# Fitting a minibinder to a transcriptional regulator

The target is a transcriptional regulator, or possibly one domain of it. Its binding site is a largely helical surface, with a hydrophobic center bordered by loops and polar or charged side chains.

Target sequence: MAERASHRVAPEHTHPDDVPVQTALAALADPVRVTLVRELADSAEWTRSCGSFDVPVGKAALSHHFAVLRGAGLVEQRDEGPKRVNRLRREEFEARFPGLLDLVLRADRAH

Starting minibinder, 82 residues long: QRRRRRPIPKTPEERRAREEREAESPEVARIIAALRRRIEQLRRSKGGGRSEVAKRFAEGIARILEEDGLYYMARQVRRSVQ

Predicted structure:
Amino acid sequence: MAERASHRVAPEHTHPDDVPVQTALAALADPVRVTLVRELADSAEWTRSCGSFDVPVGKAALSHHFAVLRGAGLVEQRDEGPKRVNRLRREEFEARFPGLLDLVLRADRAH
Amino acid sequence: QRRRRRPIPKTPEERRAREEREAESPEVARIIAALRRRIEQLRRSKGGGRSEVAKRFAEGIARILEEDGLYYMARQVRRSVQ
Repeated sequence: MAERASHRVAPEHTHPDDVPVQTALAALADPVRVTLVRELADSAEWTRSCGSFDVPVGKAALSHHFAVLRGAGLVEQRDEGPKRVNRLRREEFEARFPGLLDLVLRADRAH
Repeated sequence: QRRRRRPIPKTPEERRAREEREAESPEVARIIAALRRRIEQLRRSKGGGRSEVAKRFAEGIARILEEDGLYYMARQVRRSVQ
């Protein structure tokens, strides 16, 4: 995701309450997206811009991954000047899908 | 706070109809394939207990799917570790 001046249309988000379980599972079944989620879980909210993640994908693929994560109710984005920063919607997602995020992150960690 | 997206099917016929729709969906097939790849990755990890990790992951996913009325998907996920 390229950093740039504001005034673009804000990213669209889906609240976890409106997310079908198959959408959440599709989002979490991809190893790149699990890495993004884990790094966000290990970071303070709103401190990571899209370009700061250690994942082996190009800019277009990364943009797609974040769109999937927003649509699954896992990530919230906001613009802070020229940067777009992220938070993991951990509490909201856990309320909708109890135990799912921990199950996915614990399995990834065991490997 | 627990939230269900769909009520529990009231009849065996309603349950079968839901399972048939799942089985016909290309999106469901894609998700099952992705989950199977993840389960296989967990099984292939070196070290003791990796089969147990894959089984716990599959069972946890299957229970979440059942809570949301996705019985065909839950069955396919459990079969991946049988």

All structures and binding outcomes described here are computed predictions, not measurements.

At the start, the binder's third helix lays F57, I61, I64 and L65 across a patch formed by target L25, L100, L103, V104 and A107. From its second helix, I31 touches target Q22 and A26, R38 forms a salt bridge with target D108, and L42 meets target A107. Each step mutates the baseline, the best design so far, and is compared with it.

## The N-terminal loop and the central patch

Step 1 combines R3L and K55R, and predicted binding is essentially unchanged. Binder R3, in the N-terminal loop, only grazes target R96, and leucine finds no lasting partner. Position 55, in the third helix, has no steady contact as lysine or arginine. Both seem too peripheral to matter here, and neither mutation is kept.

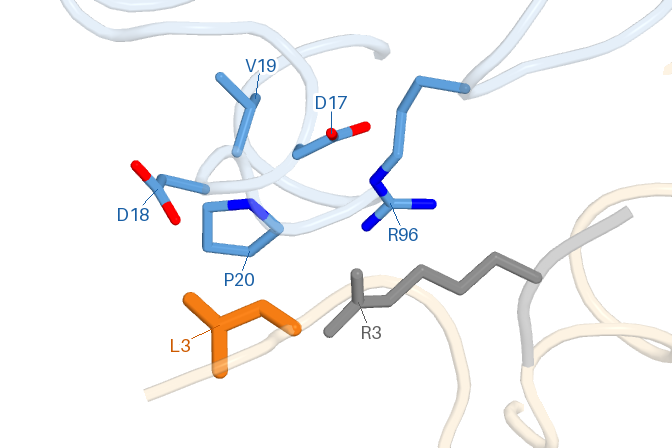
R3L near target D17, P20 and R96, with the old binder laid onto the new pose, the old side chain gray, the new one orange and target residues blue. Dashes in these pictures mark polar contacts in a single prediction; the discussion ignores those that don't recur across predictions.

Step 2, I61E, brings a large predicted loss. Binder I61 rests against target L25 and L103, whereas the glutamate variant cannot be placed reliably on the target. The likely reason is that burying a carboxylate among leucines strips away its water and offers no opposite charge in return. The baseline keeps I61.

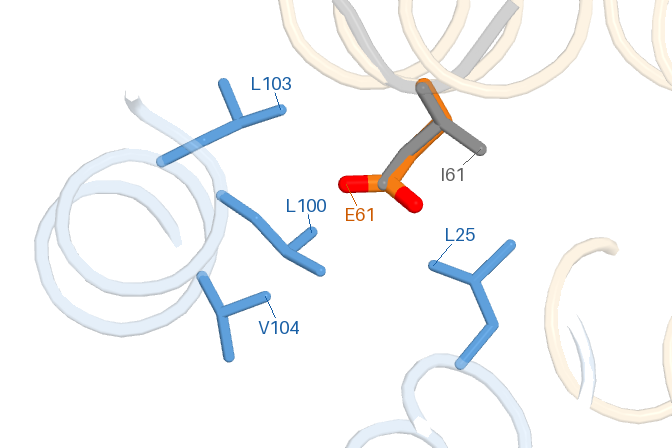
I61E laid onto the earlier pose, among target L25, L100, L103 and V104.

Step 3 tries I61Y, and predicted affinity decreases, though less sharply. Again no dependable arrangement replaces the packing on target L25 and L103. Tyrosine is uncharged, but its broad ring and polar hydroxyl probably fit poorly where a compact aliphatic group sits. It is discarded.

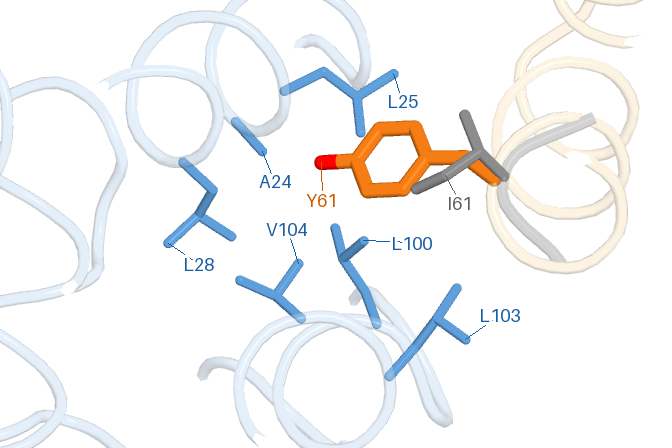
I61Y superimposed on the earlier pose, near target L25, L28, L100 and L103.

## The second helix and its neighbors

In step 4, I31W, the predicted effect is negative. The isoleucine lies against target Q22 and A26, and with tryptophan the binder's position becomes uncertain. There may be too little room beside this target helix for a double ring, so the baseline stands.

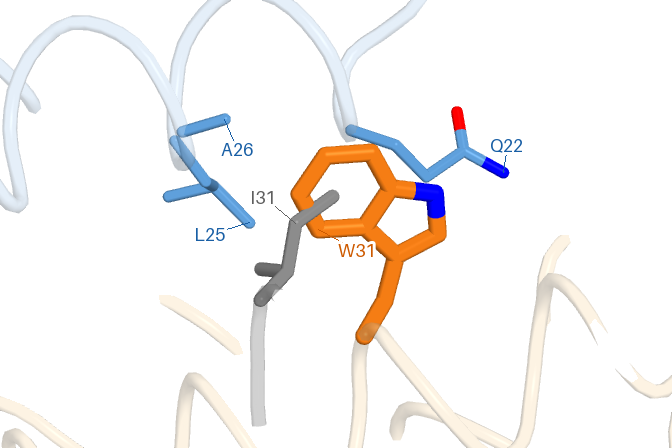
I31W beside target Q22, L25 and A26.

With R38V in step 5, predicted binding is weaker. Binder R38 pairs with target D108, and valine has neither the reach nor the charge to do so. The variant has no well-defined placement, so the missing salt bridge is a plausible cause rather than a demonstrated one. R38 stays.

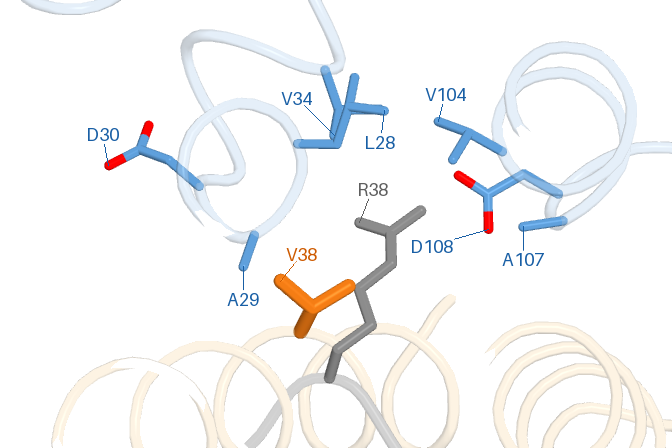
R38V with target A29, V34, V104, A107 and D108.

Step 6 pairs I31K with L65Y, and predicted affinity decreases steeply. In the baseline, binder I31 meets target Q22 and A26 while L65 covers target L25; the variant yields no trustworthy complex. Both mutations bring polar groups into packed positions, and either or both could be responsible. The pair is dropped.

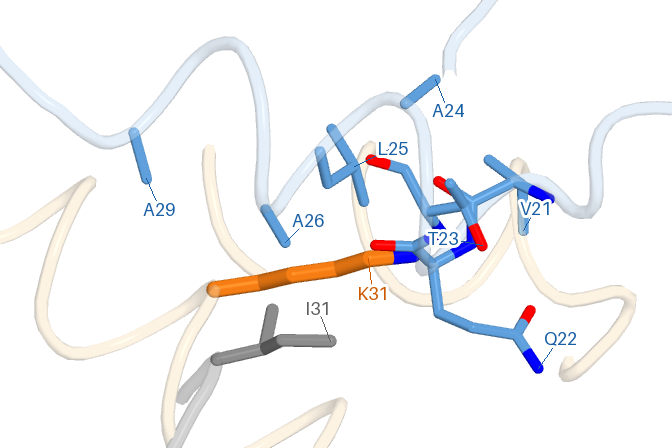
I31K laid onto the earlier pose, alongside target Q22, L25, A26 and A29.

## The rim around target V21, R96 and P98

Step 7, D68E, gives a predicted gain. At the end of the binder's third helix, aspartate leans on target V21. Glutamate keeps that contact and adds a salt bridge to target R96, while binder L70 picks up target Q22. One extra methylene apparently lets the same charge reach a partner. This variant becomes the baseline.

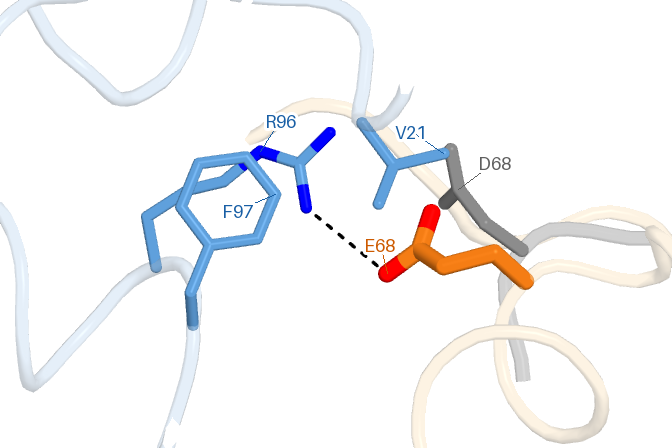
D68E next to target V21, R96 and F97.

Step 8 makes R2Y, with a neutral predicted effect. Binder R2 touches target D17 from the N-terminal loop, and tyrosine holds no steady contact. That touch presumably contributes little, and the mutation is not retained.

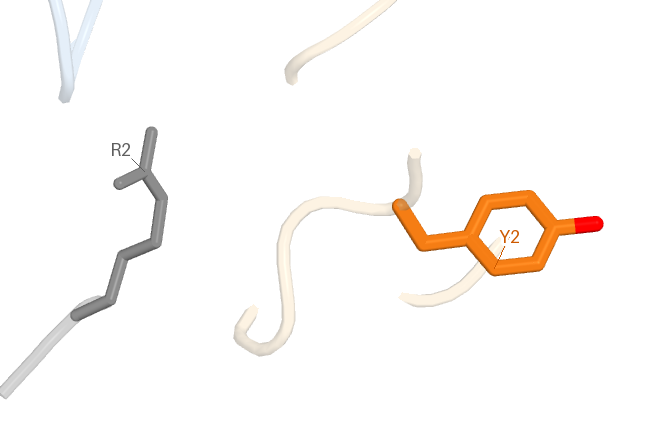
R2Y, with the old binder laid onto the new pose and no target residue close enough to draw.

Step 9 joins V53M and E68I, and predicted binding is much weaker. In the baseline, V53 on the third helix sits against target A107 and A110, while E68 engages target V21 and R96. The variant cannot be positioned with confidence. Isoleucine cannot form the salt bridge and methionine may crowd the alanines, but their effects cannot be separated. Both are rejected.

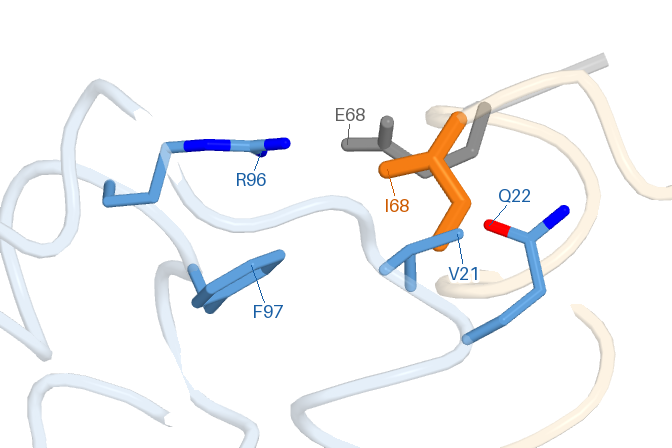
E68I superimposed on the earlier pose, near target V21, Q22, R96 and F97.

For step 10, R3F with E67R, the predicted effect is positive. Binder position 3 has no steady contact before or after. On the third helix, E67 also lacks one, but arginine donates a hydrogen bond to the backbone of target P98. A long donor suits an exposed carbonyl, although the paired change does not establish which mutation helps. Both enter the baseline.

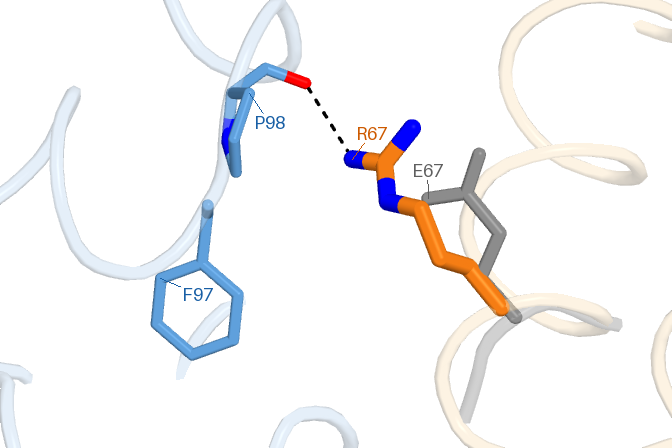
E67R beside target F97 and P98.

## The target helix bearing Q22 and L25

Step 11 introduces L65W, and the predicted effect is strongly negative. Leucine contacts target L25, and tryptophan reaches both L25 and V21. Meanwhile binder L70 loses target V21, although binder V53 gains target A110 and M73 gains target Q22. The large ring probably disturbs its neighbors' fit, a reminder that new contacts need not mean better packing. L65 remains.

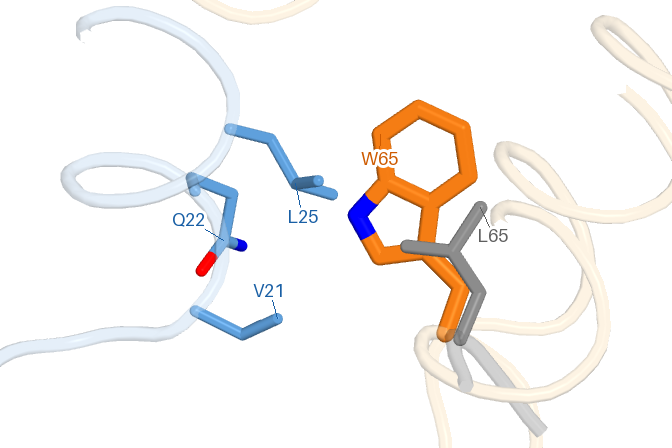
L65W against target V21, Q22 and L25.

In step 12, I31V, predicted affinity increases. Valine keeps the contact with target Q22 and gives up A26, while binder I61 gains packing on target L25 and V53 on target A110. Trimming the side chain may let the whole binder seat better, which would also explain the predicted loss with tryptophan here. V31 is carried forward.

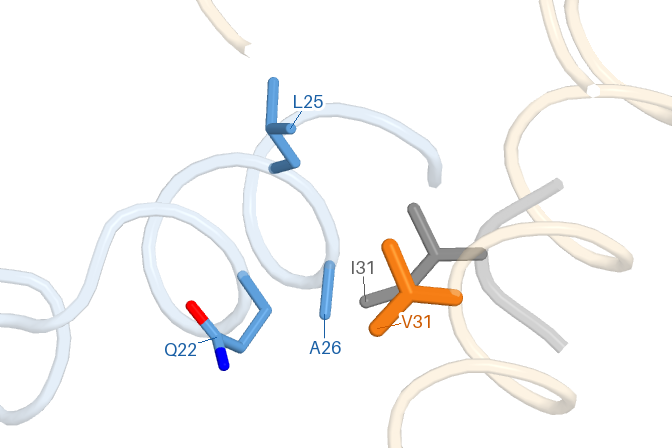
I31V facing target Q22, L25 and A26.

## The target's C-terminal stretch

Step 13 combines R50L and R67Y, leaving predicted affinity about level. Binder R50, on the third helix, only brushes target A110, and leucine has no lasting contact. Tyrosine forfeits the hydrogen bond to target P98, and binder R2 loses a salt bridge to target D18. These rim interactions appear dispensable, which cautions against crediting step 10 to R67 alone. The baseline is unchanged.

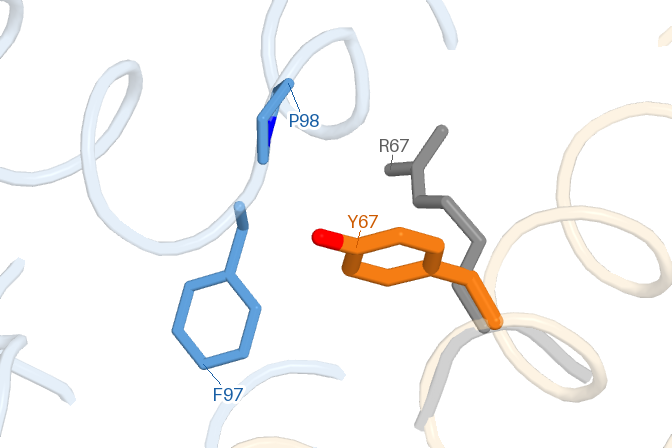
R67Y near target F97 and P98.

Step 14 makes L42I and G48E, and predicted binding is stronger. Binder position 42 rests on target A107 with either side chain. In the following loop, glycine has no steady contact and glutamate just reaches target H111. Binder R50 gains a hydrogen bond to the backbone of target A107, while the salt bridge from R2 to target D18 disappears. A local adjustment of shape may be at work, but neither mutation is isolated. Both are kept.

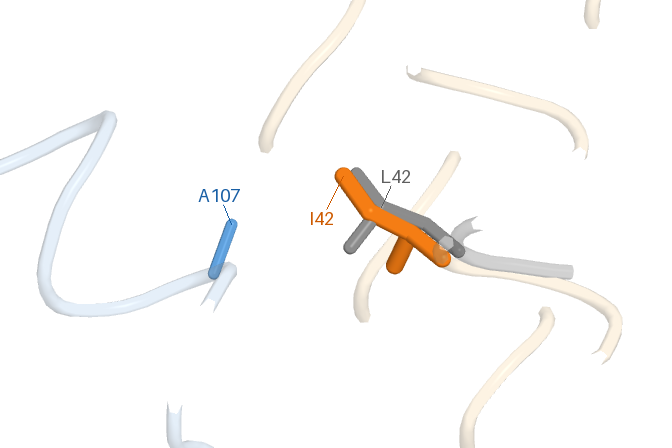
L42I beside target A107.

## The edge around target P20 and Q22

R6E, in step 15, produces a predicted gain. Neither residue at this loop position contacts the target steadily, so direct contacts do not explain the result. Nearby, binder F3 gains packing on target Q22 and R5 hydrogen-bonds to the backbone of target D17, while R67 loses its packing on target P98. Reversing a charge in this arginine-rich loop may change how it lies. E6 joins the baseline.

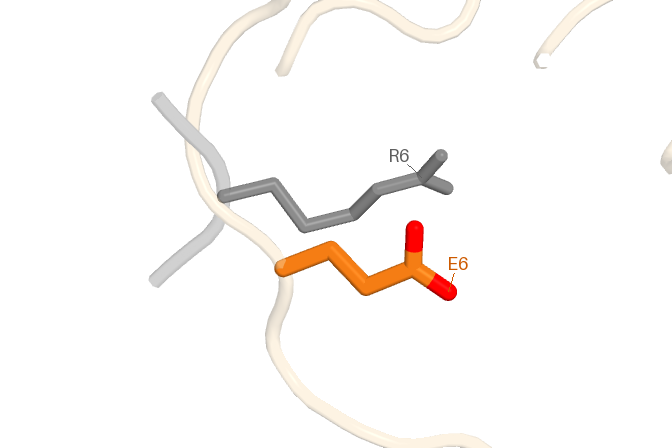
R6E, with the old binder superimposed on the new pose and no target residue near enough to show.

Step 16, M73Q, results in a predicted loss. From the binder's fourth helix, methionine presses on target Q22, which glutamine fails to do. Binder E27, V28 and V31 now touch Q22, but F3 leaves target P20 and Q22, and R5 loses its bond to target D17. The nonpolar methionine may help organize this edge, and it stays.

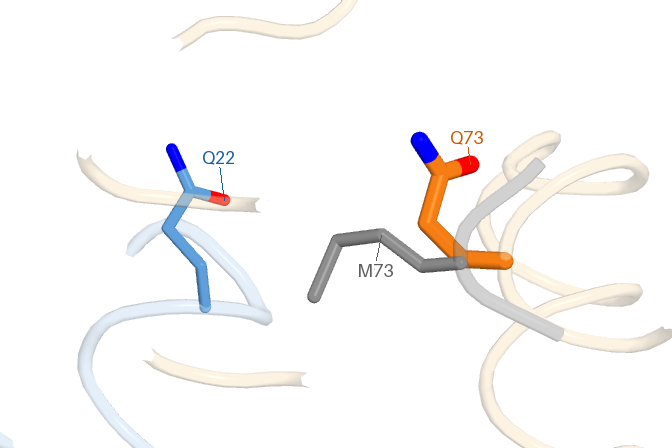
M73Q near target Q22.

## Beside target L103 and A26

Step 17 is G60I, and predicted affinity decreases. Glycine in the binder's third helix hardly meets target L103. Isoleucine packs against it, but binder Q41 loses target P31, V53 loses target A107, and R50 loses a hydrogen bond to the backbone of target R109. The added bulk probably acts as a wedge between the surfaces, and G60 is retained.

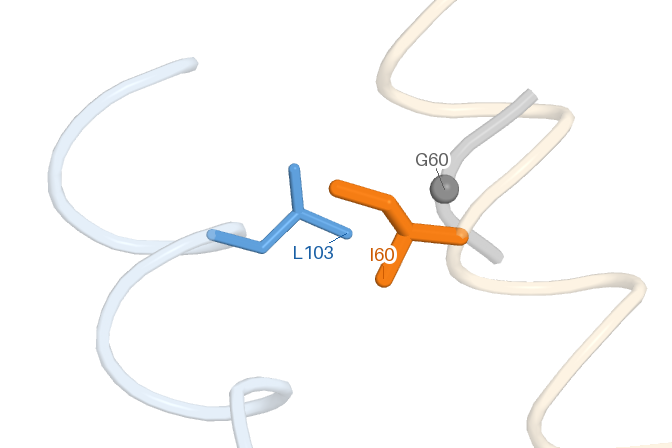
G60I against target L103.

Step 18 tries A34L, with no appreciable change in predicted binding. Alanine on the binder's second helix skims target A29, whereas leucine rests on target A26. There seems to be room for the larger group but little benefit from it, so the baseline keeps A34.

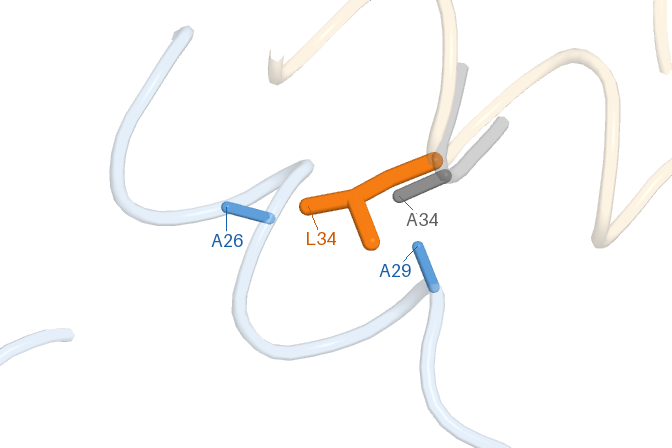
A34L alongside target A26 and A29.

## The whole interface

The best design is the baseline set in step 15. It carries R3F, R6E, I31V, L42I, G48E, E67R and D68E. Its interface is modelled with confidence, and its predicted binding is much stronger than that of the start.

Final sequence: QRFRREPIPKTPEERRAREEREAESPEVARVIAALRRRIEQIRRSKGEGRSEVAKRFAEGIARILEREGLYYMARQVRRSVQ

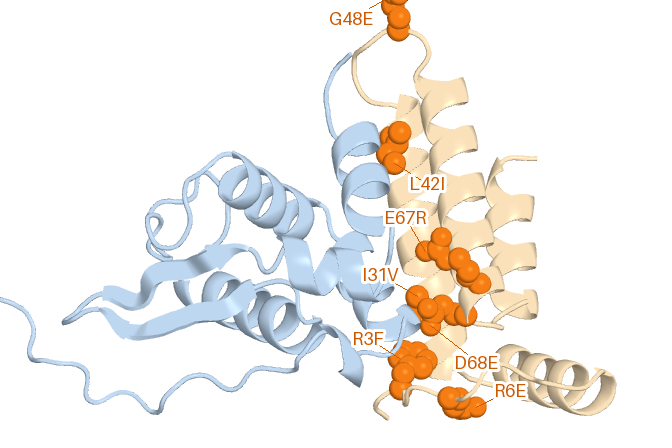
The whole final complex, with the target pale blue, the binder pale orange and side chains that differ from the start as orange spheres.

The predictions favor a closely fitted hydrophobic center, with binder L35, F57, I61, I64 and L65 covering target L25, L100, L103 and V104, and binder I42 and V53 meeting target A107. Among the residues tried, they prefer isoleucine at binder position 61, leucine at 65, the smaller valine at 31 and glycine at 60.

Around that center, they favor long charged side chains that reach opposite charges: binder R38 for target D108, and E68 for target R96. They also prefer methionine at 73 against target Q22, and glutamate at 6, apparently for an indirect effect on the loop. Positions 2, 34 and 55 tolerate the changes tried, as do 50 and 67 when mutated together.

The changes to avoid, according to these predictions, are a charge or polar ring at 61, extra bulk at 31, 60 or 65, a polar replacement at 73, and mutations that remove the salt bridge to target D108 or, less certainly, the one to target R96.